Scientist: The target is an HTH arsR-type domain-containing protein from Bacillales.

Target sequence: MLSMMKLLQKNECCVCEFVEIFNIGQSAISQHLRKLKDVGLVRETRKGQWVFYSLNHTSDMYGLVQQILAFIPNQDQRIIALEKQGLRIICE

Starting nanobody, numbered sequentially along the chain: QVQLQESGGGLVQAGGSLRLSCAASGSVSSIDLMGWYRQAPGKEREFVAAIFSPGYINYADSVKGRFTISRDNAKNTVYLQMNSLKPEDTAVYYCAVRLFSEPGKRYWGQGTQVTVSS

Structure prediction before any mutation:
């Protein structure tokens, strides 16, 4: 899902944040993230009780992914909407 | 299923304090977020404060420093201590709960009225 990867370009996100942003079931979000992780495009980071996802900067495909994402519309408004509802999680 | 019961609303003069409570019952073992939202007449419901299961807390900018959210895990109850109240805090305050098992859904209470007179 390219919109999810576009969000990860500037943000770390957990599954629950993606569910709220895209209004898609948790199992579908988790399946997408698992596939992206398995091919090395994203990585997981555990922060306390949460698992956050980010783009994998060490991937051989990182430069290509950045070029592809340049064609995807900016998704910042989705993060702002999440923050306005108090649902955004920011770990230091 | 989660059932929510708010209490603690009322009429108070500006500068005063109130403490809201919200008790959750039913399937409470999977709660990942408890929070407070408010709706003034003619306005959309807005976020006030939320506490996540591990203890992470968010506040709306308009209440930061004046309101404190807290939780009693033994009673499955969330509290909102409201200090330095202003007339613009007048609203119906709603408790909301989200479950780990239902991440796209929030359960809502019936609301409690808070009125701050000048």
């Amino acid at each position: 899902m390219l919109s999810m990867m576009k969000l990860l370009q500037k943000n770390e996100c957990c599954v629950c944040e993606f569910v709220e942003i895209f209004n898609i079931g948790q199992s579908a979000i988790s399946q997408h993230l698992r596939k992206l992780k398995d091919v090395g495009l994203v990585r997981e980071t555990r922060k306390g009780q949460w698992v956050f996802y980010s783009l994998n900067h060490t991937s051989d495909m990182y430069g290509l992914v950045q070029q592809i994402l340049a064609f995807i519309p900016n998704q910042d408004q989705r993060i702002i909407a999440l923050e306005k509802q108090g649902l955004r999680i920011i770990c230091e | 299923q989660v059932q929510l019961q708010e209490s603690g609303g009322g009429l108070v003069q500006a500068g005063g304090s109130l403490r809201l409570s919200c008790a959750a019952s039913g399937s409470v073992s999977s709660i990942d977020l408890m929070g407070w939202y408010r709706q003034a007449p003619g306005k959309e419901r807005e976020f006030v404060a939320a506490i996540f299961s591990p203890g992470y807390i968010n506040y709306a900018d308009s209440v930061k420093g004046r309101f404190t959210i807290s939780r009693d895990n033994a009673k499955n109850t969330v509290y909102l201590q409201m200090n330095s109240l202003k007339p613009e805090d007048t609203a119906v305050y709603y408790c909301a709960v989200r479950l780990f098992s239902e991440p796209g859904k929030r359960y809502w209470g019936q609301g409690t009225q808070v009125t701050v007179s000048s």

Colleague: All structures here are predicted, and effects on binding are computed from them rather than measured.

Scientist: What happens with P54N in the binder's CDR2 and G104P in its CDR3?

Colleague: That candidate ranks better and becomes the working design. Binder Asn54 lies against target Gln49 and Trp50, as the proline did, and adds a backbone hydrogen bond to Gln49. Binder Gly104 only grazed target Val19 and Glu20, whereas Pro104 rests on Val19 and Asn23 and may stiffen the loop.

Elsewhere, binder Leu33 gains contact with target Leu87, and binder Glu102 with target Gly25 and Ser27. Binder Pro103 leaves target Val19, and binder Arg106 loses its hydrogen bond to target Gln85. Neither substitution can take the credit alone.

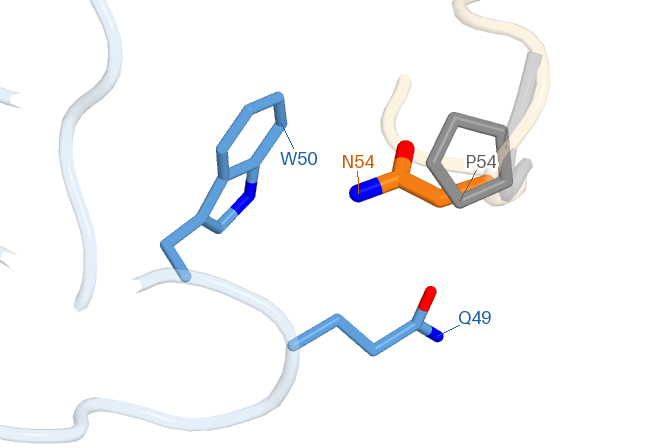
P54N beside target Gln49 and Trp50, with the old binder laid onto the new pose; the old side chain is gray, the new one orange and target residues blue. Here and below, any dashes link polar atoms that lie close in one sampled model; the text goes by what most predictions agree on, which may be fewer bonds.

Scientist: How about F52I with N58M, both in CDR2?

Colleague: The pair ranks far worse, with no reliable predicted pose. Binder Phe52 sat against target Trp50 and Ile89, while binder Asn58 hydrogen-bonded to the target backbone at Gly86 and Arg88. Isoleucine lacks the ring and methionine the amide, so either loss could matter.

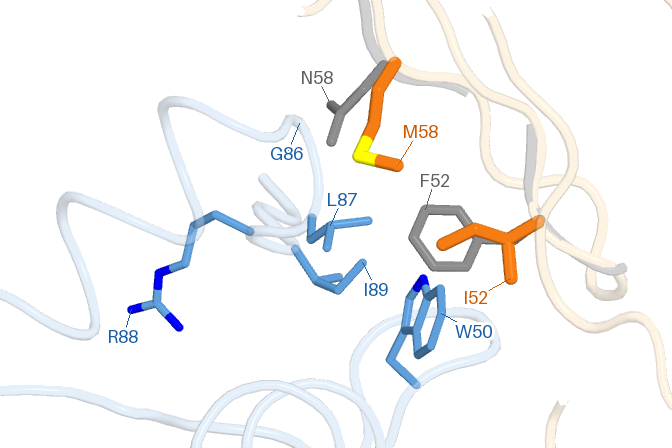
F52I and N58M laid onto the earlier pose, near target Trp50 and Gly86 through Ile89.

Scientist: And F52I by itself?

Colleague: It also ranks far worse, so this substitution is enough to leave the pose uncertain. A compact, branched side chain probably cannot cover target Trp50 and Ile89 as the flat ring does.

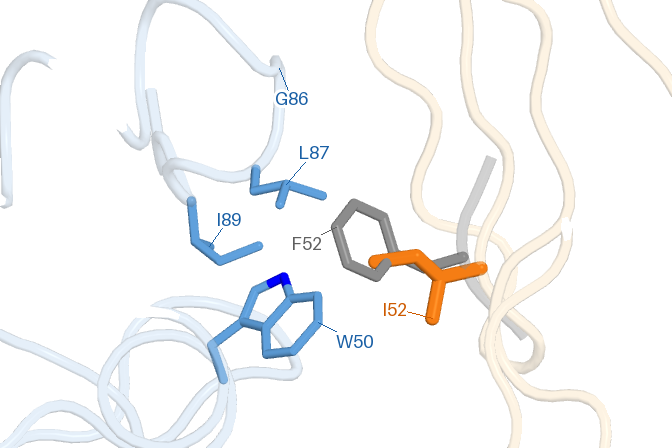
F52I with target Trp50, Gly86, Leu87 and Ile89.

Scientist: What do F100Y and P104V do in CDR3?

Colleague: Together they rank far worse, and the binder cannot be placed with confidence. Binder Phe100 only brushed target Gln26, while Pro104 lay on target Val19 and Asn23. Tyrosine adds a hydroxyl and valine frees the backbone from proline's ring, but this candidate cannot separate the two effects.

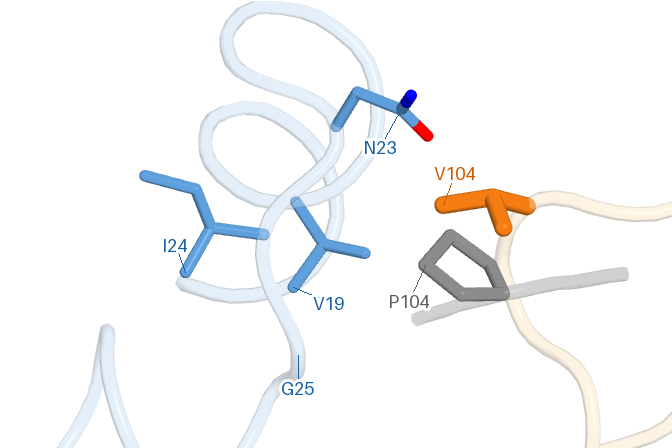
P104V with target Val19, Asn23, Ile24 and Gly25.

Scientist: Suppose F52L is combined with E102P in CDR3?

Colleague: The ranking is far worse, and no dependable pose emerges. Leucine removes the ring that met target Trp50 and Ile89. Binder Glu102 touched target Gly25 and hydrogen-bonded to Ser27, a bond that proline's side chain cannot make. Both changes may contribute.

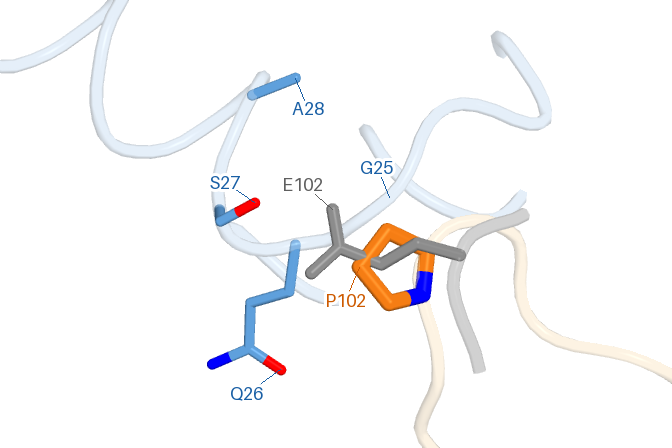
E102P laid onto the earlier pose, beside target Gly25 through Ala28.

Scientist: What about Y56L in CDR2?

Colleague: That ranks far worse. Binder Tyr56 leaned on target Trp50 and Ile89 and hydrogen-bonded to the backbone of Ile90. Leucine stays hydrophobic but has neither ring nor hydroxyl. It may fit this spot poorly, though the pose is too uncertain to show how.

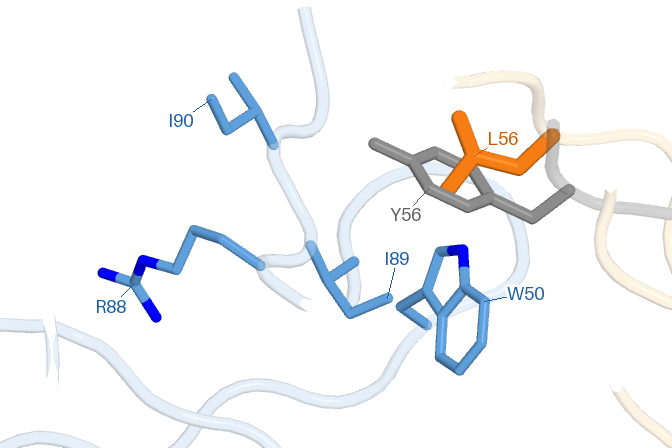
Y56L with target Trp50, Arg88, Ile89 and Ile90.

Scientist: And N54L with Y56G in the same loop?

Colleague: This candidate ranks worse. Binder Leu54 still touches target Gln49 and Trp50 but loses the backbone hydrogen bond, and Gly56 keeps no steady contact. Binder Pro104 also slips off target Asn23. New hydrogen bonds, from the backbone of binder Gly55 to target Trp50 and from binder Arg106 to target Gln85, apparently do not compensate. The contacts do not explain why this pair suffers less than Y56L.

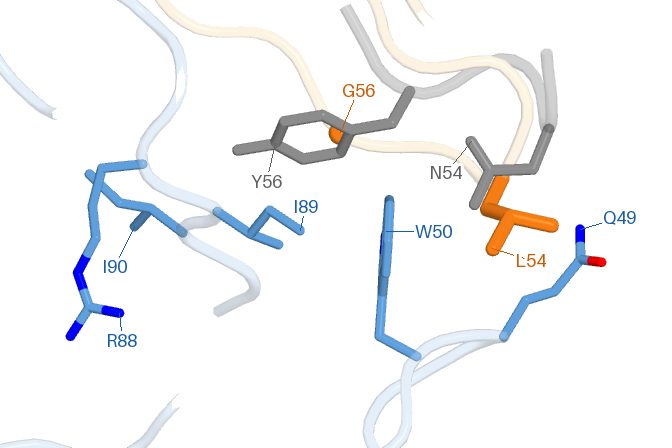
N54L and Y56G with target Gln49, Trp50 and Arg88 through Ile90.

Scientist: Back in CDR3, how does P104Q fare?

Colleague: Far worse than the working design, with no trustworthy pose. Glutamine is long, polar and flexible, so it may lose both proline's compact fit against target Val19 and Asn23 and its restraint on the loop.

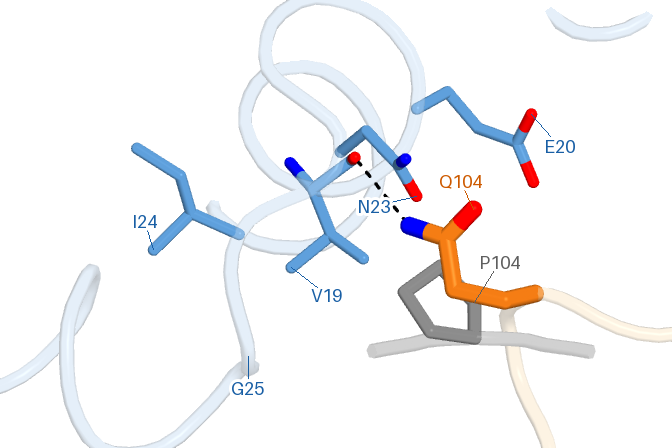
P104Q with target Val19, Glu20 and Asn23 through Gly25.

Scientist: What does F52L do alone?

Colleague: It ranks far worse even with binder Glu102 intact, and the pose is unresolved. Neither leucine nor isoleucine stands in for phenylalanine against target Trp50 and Ile89, which suggests that hydrophobicity alone is insufficient.

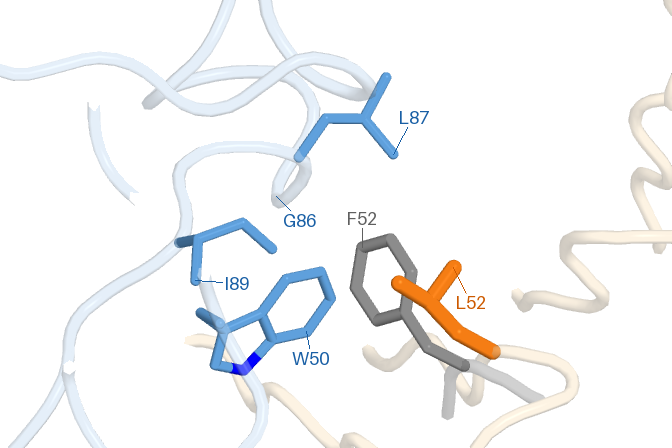
F52L with target Trp50, Gly86, Leu87 and Ile89.

Scientist: How about L33G in CDR1 together with P104G?

Colleague: These rank far worse and leave the binder's placement in doubt. They strip away the side chains by which binder Leu33 met target Leu87 and binder Pro104 met target Val19 and Asn23. Two glycines may also loosen the loops. The starting design did have a pose with Gly104, so the blame cannot simply go there.

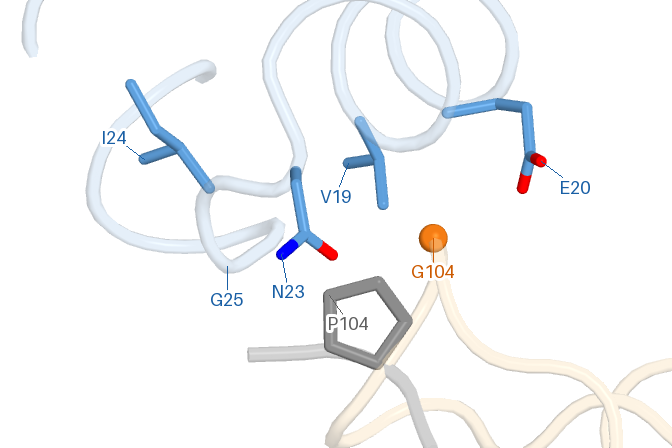
P104G laid onto the earlier pose, near target Val19, Glu20 and Asn23 through Gly25.

Scientist: What comes of N54D in CDR2?

Colleague: A far worse ranking, without a convincing pose. Aspartate has nearly asparagine's shape, but its negative charge may be costly to shield from water against target Gln49 and Trp50. The neutral proline, asparagine and leucine all manage to sit there.

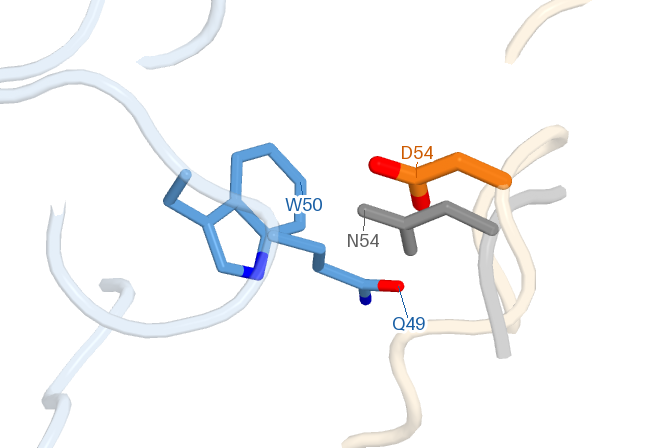
N54D with target Gln49 and Trp50.

Scientist: And E102Y in CDR3?

Colleague: It ranks worse, so the working design still carries only P54N and G104P. Binder Glu102 fitted against target Gly25 and Ser27 and hydrogen-bonded to the serine. A bulky ring may suit that small polar patch less well, but its own contacts cannot be predicted reliably.

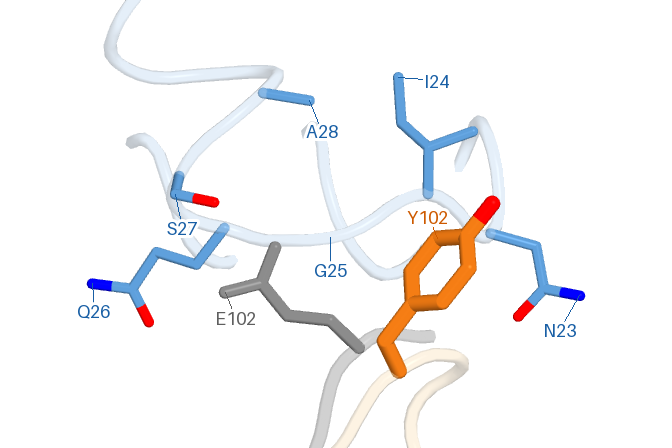
E102Y beside target Asn23 through Ala28.

Scientist: What about F52W in CDR2?

Colleague: This one ranks far better and joins the working design. Binder Trp52 keeps the contacts with target Trp50 and Ile89 and also reaches Leu87, which Phe52 had touched in the starting design but since lost. Binder Asn58 gives up its hydrogen bond to the backbone of target Arg88. The broader ring probably covers this hydrophobic patch more fully, consistent with the poor showing of leucine and isoleucine.

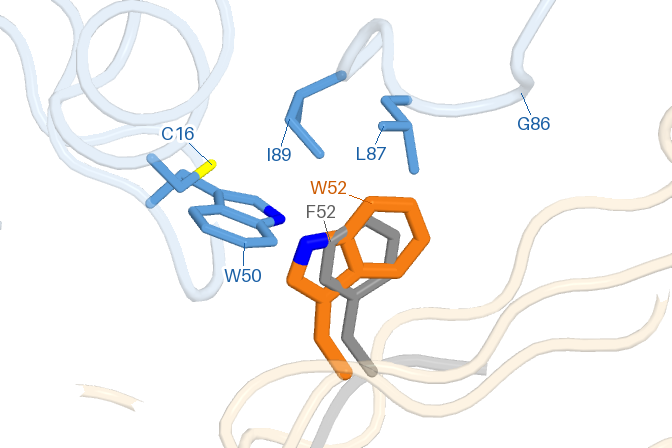
F52W with target Cys16, Trp50, Gly86, Leu87 and Ile89.

Scientist: On that background, what does P104V do alone?

Colleague: It ranks far worse, and the predicted pose becomes unreliable. In the working design, binder Pro104 nestles against target Val19, Asn23 and Ile24. Valine is similarly small and nonpolar, so proline's ring shape or backbone restraint is probably what counts. This substitution could also account for the earlier result with F100Y, whose own effect remains unknown.

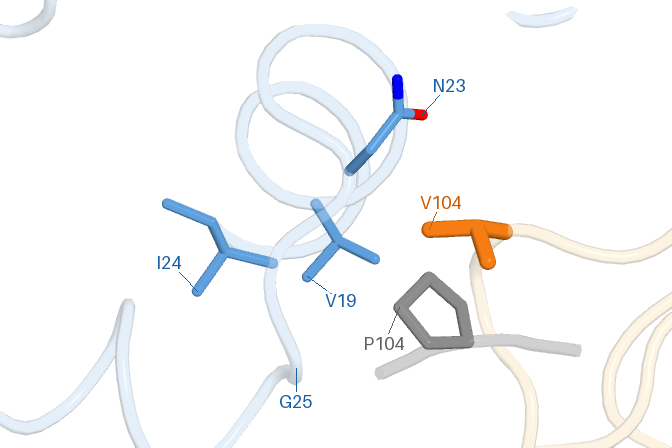
P104V beside target Val19 and Asn23 through Gly25.

Scientist: How do L33V in CDR1 and Y56H in CDR2 fare together?

Colleague: They rank better, and both are carried forward. Binder His56 keeps a ring against target Trp50 and Ile89, trading tyrosine's hydrogen bond to the Ile90 backbone for one to Trp50. The shorter binder Val33 only skims target Leu87, where leucine made fuller contact, and binder Asn58 regains its bond to the backbone of target Arg88. A polar ring plausibly suits position 56, although neither substitution is isolated here.

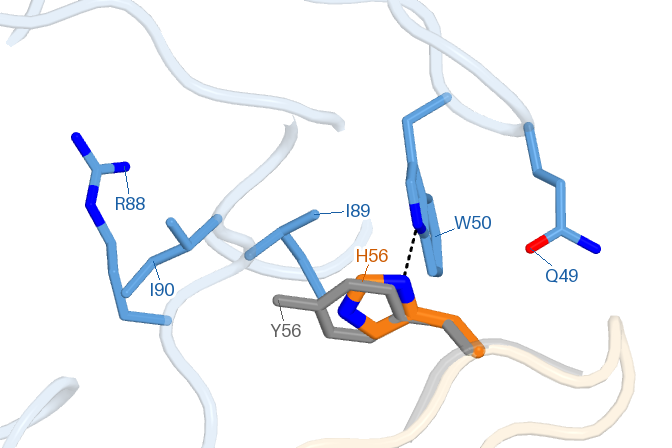
Y56H with target Gln49, Trp50 and Arg88 through Ile90.

Scientist: And V33N with R106K in CDR3?

Colleague: That candidate ranks worse, leaving the working design unchanged. Binder Asn33, like valine, hardly reaches target Leu87. Binder Lys106 keeps the salt bridge with target Glu20 but loses arginine's hydrogen bond to Asn23, while binder Arg98 gains contact with target Leu87. Arginine's wider charged group may serve two partners better, but a polar residue near Leu87 could also carry a cost.

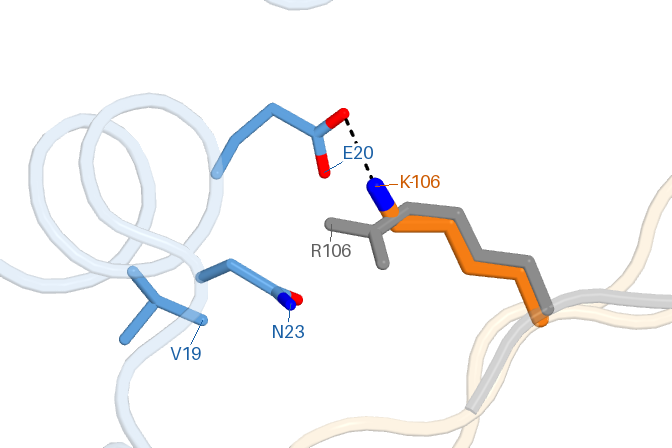
R106K with target Val19, Glu20 and Asn23.

Scientist: Which design is best overall?

Colleague: The one carrying L33V, F52W, P54N, Y56H and G104P. It ranks far better than the start, and its interface is predicted with confidence.

Final sequence: QVQLQESGGGLVQAGGSLRLSCAASGSVSSIDVMGWYRQAPGKEREFVAAIWSNGHINYADSVKGRFTISRDNAKNTVYLQMNSLKPEDTAVYYCAVRLFSEPPKRYWGQGTQVTVSS

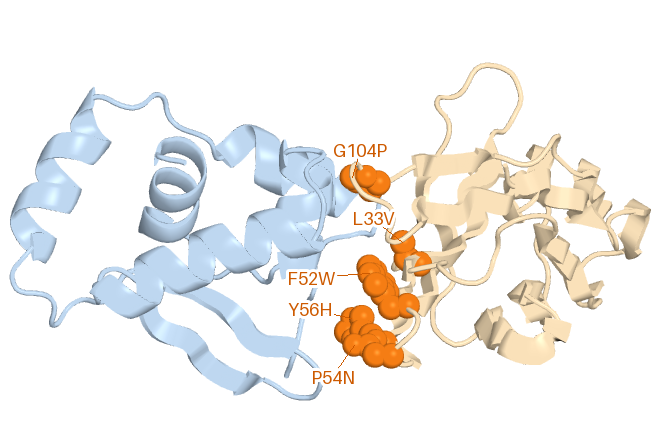
The whole final complex, with the target pale blue, the binder pale orange and side chains that differ from the start as orange spheres.

Scientist: So what does this target want from a binder?

Colleague: The predictions favor a broad aromatic side chain at binder position 52, best of all tryptophan, against target Trp50, Leu87 and Ile89. Beside it they favor neutral Asn54 at target Gln49, and a hydrogen-bonding ring such as His56 at target Trp50. In CDR3 they favor Pro104 against target Val19, Asn23 and Ile24, and Glu102 at target Ser27.

Other modelled contacts have less direct support. Binder Asn58 bonds to the target backbone at Gly86 and Arg88, binder Arg98 and Arg106 pair with target Glu20, and binder Phe100 rests on target Gln26. The binder's framework residues Tyr37, Glu44 and Phe47 engage target Lys84 through Gly86.

The predictions disfavor leucine or isoleucine at binder position 52, aspartate at 54, leucine at 56, tyrosine at 102, and valine or glutamine in place of proline at 104.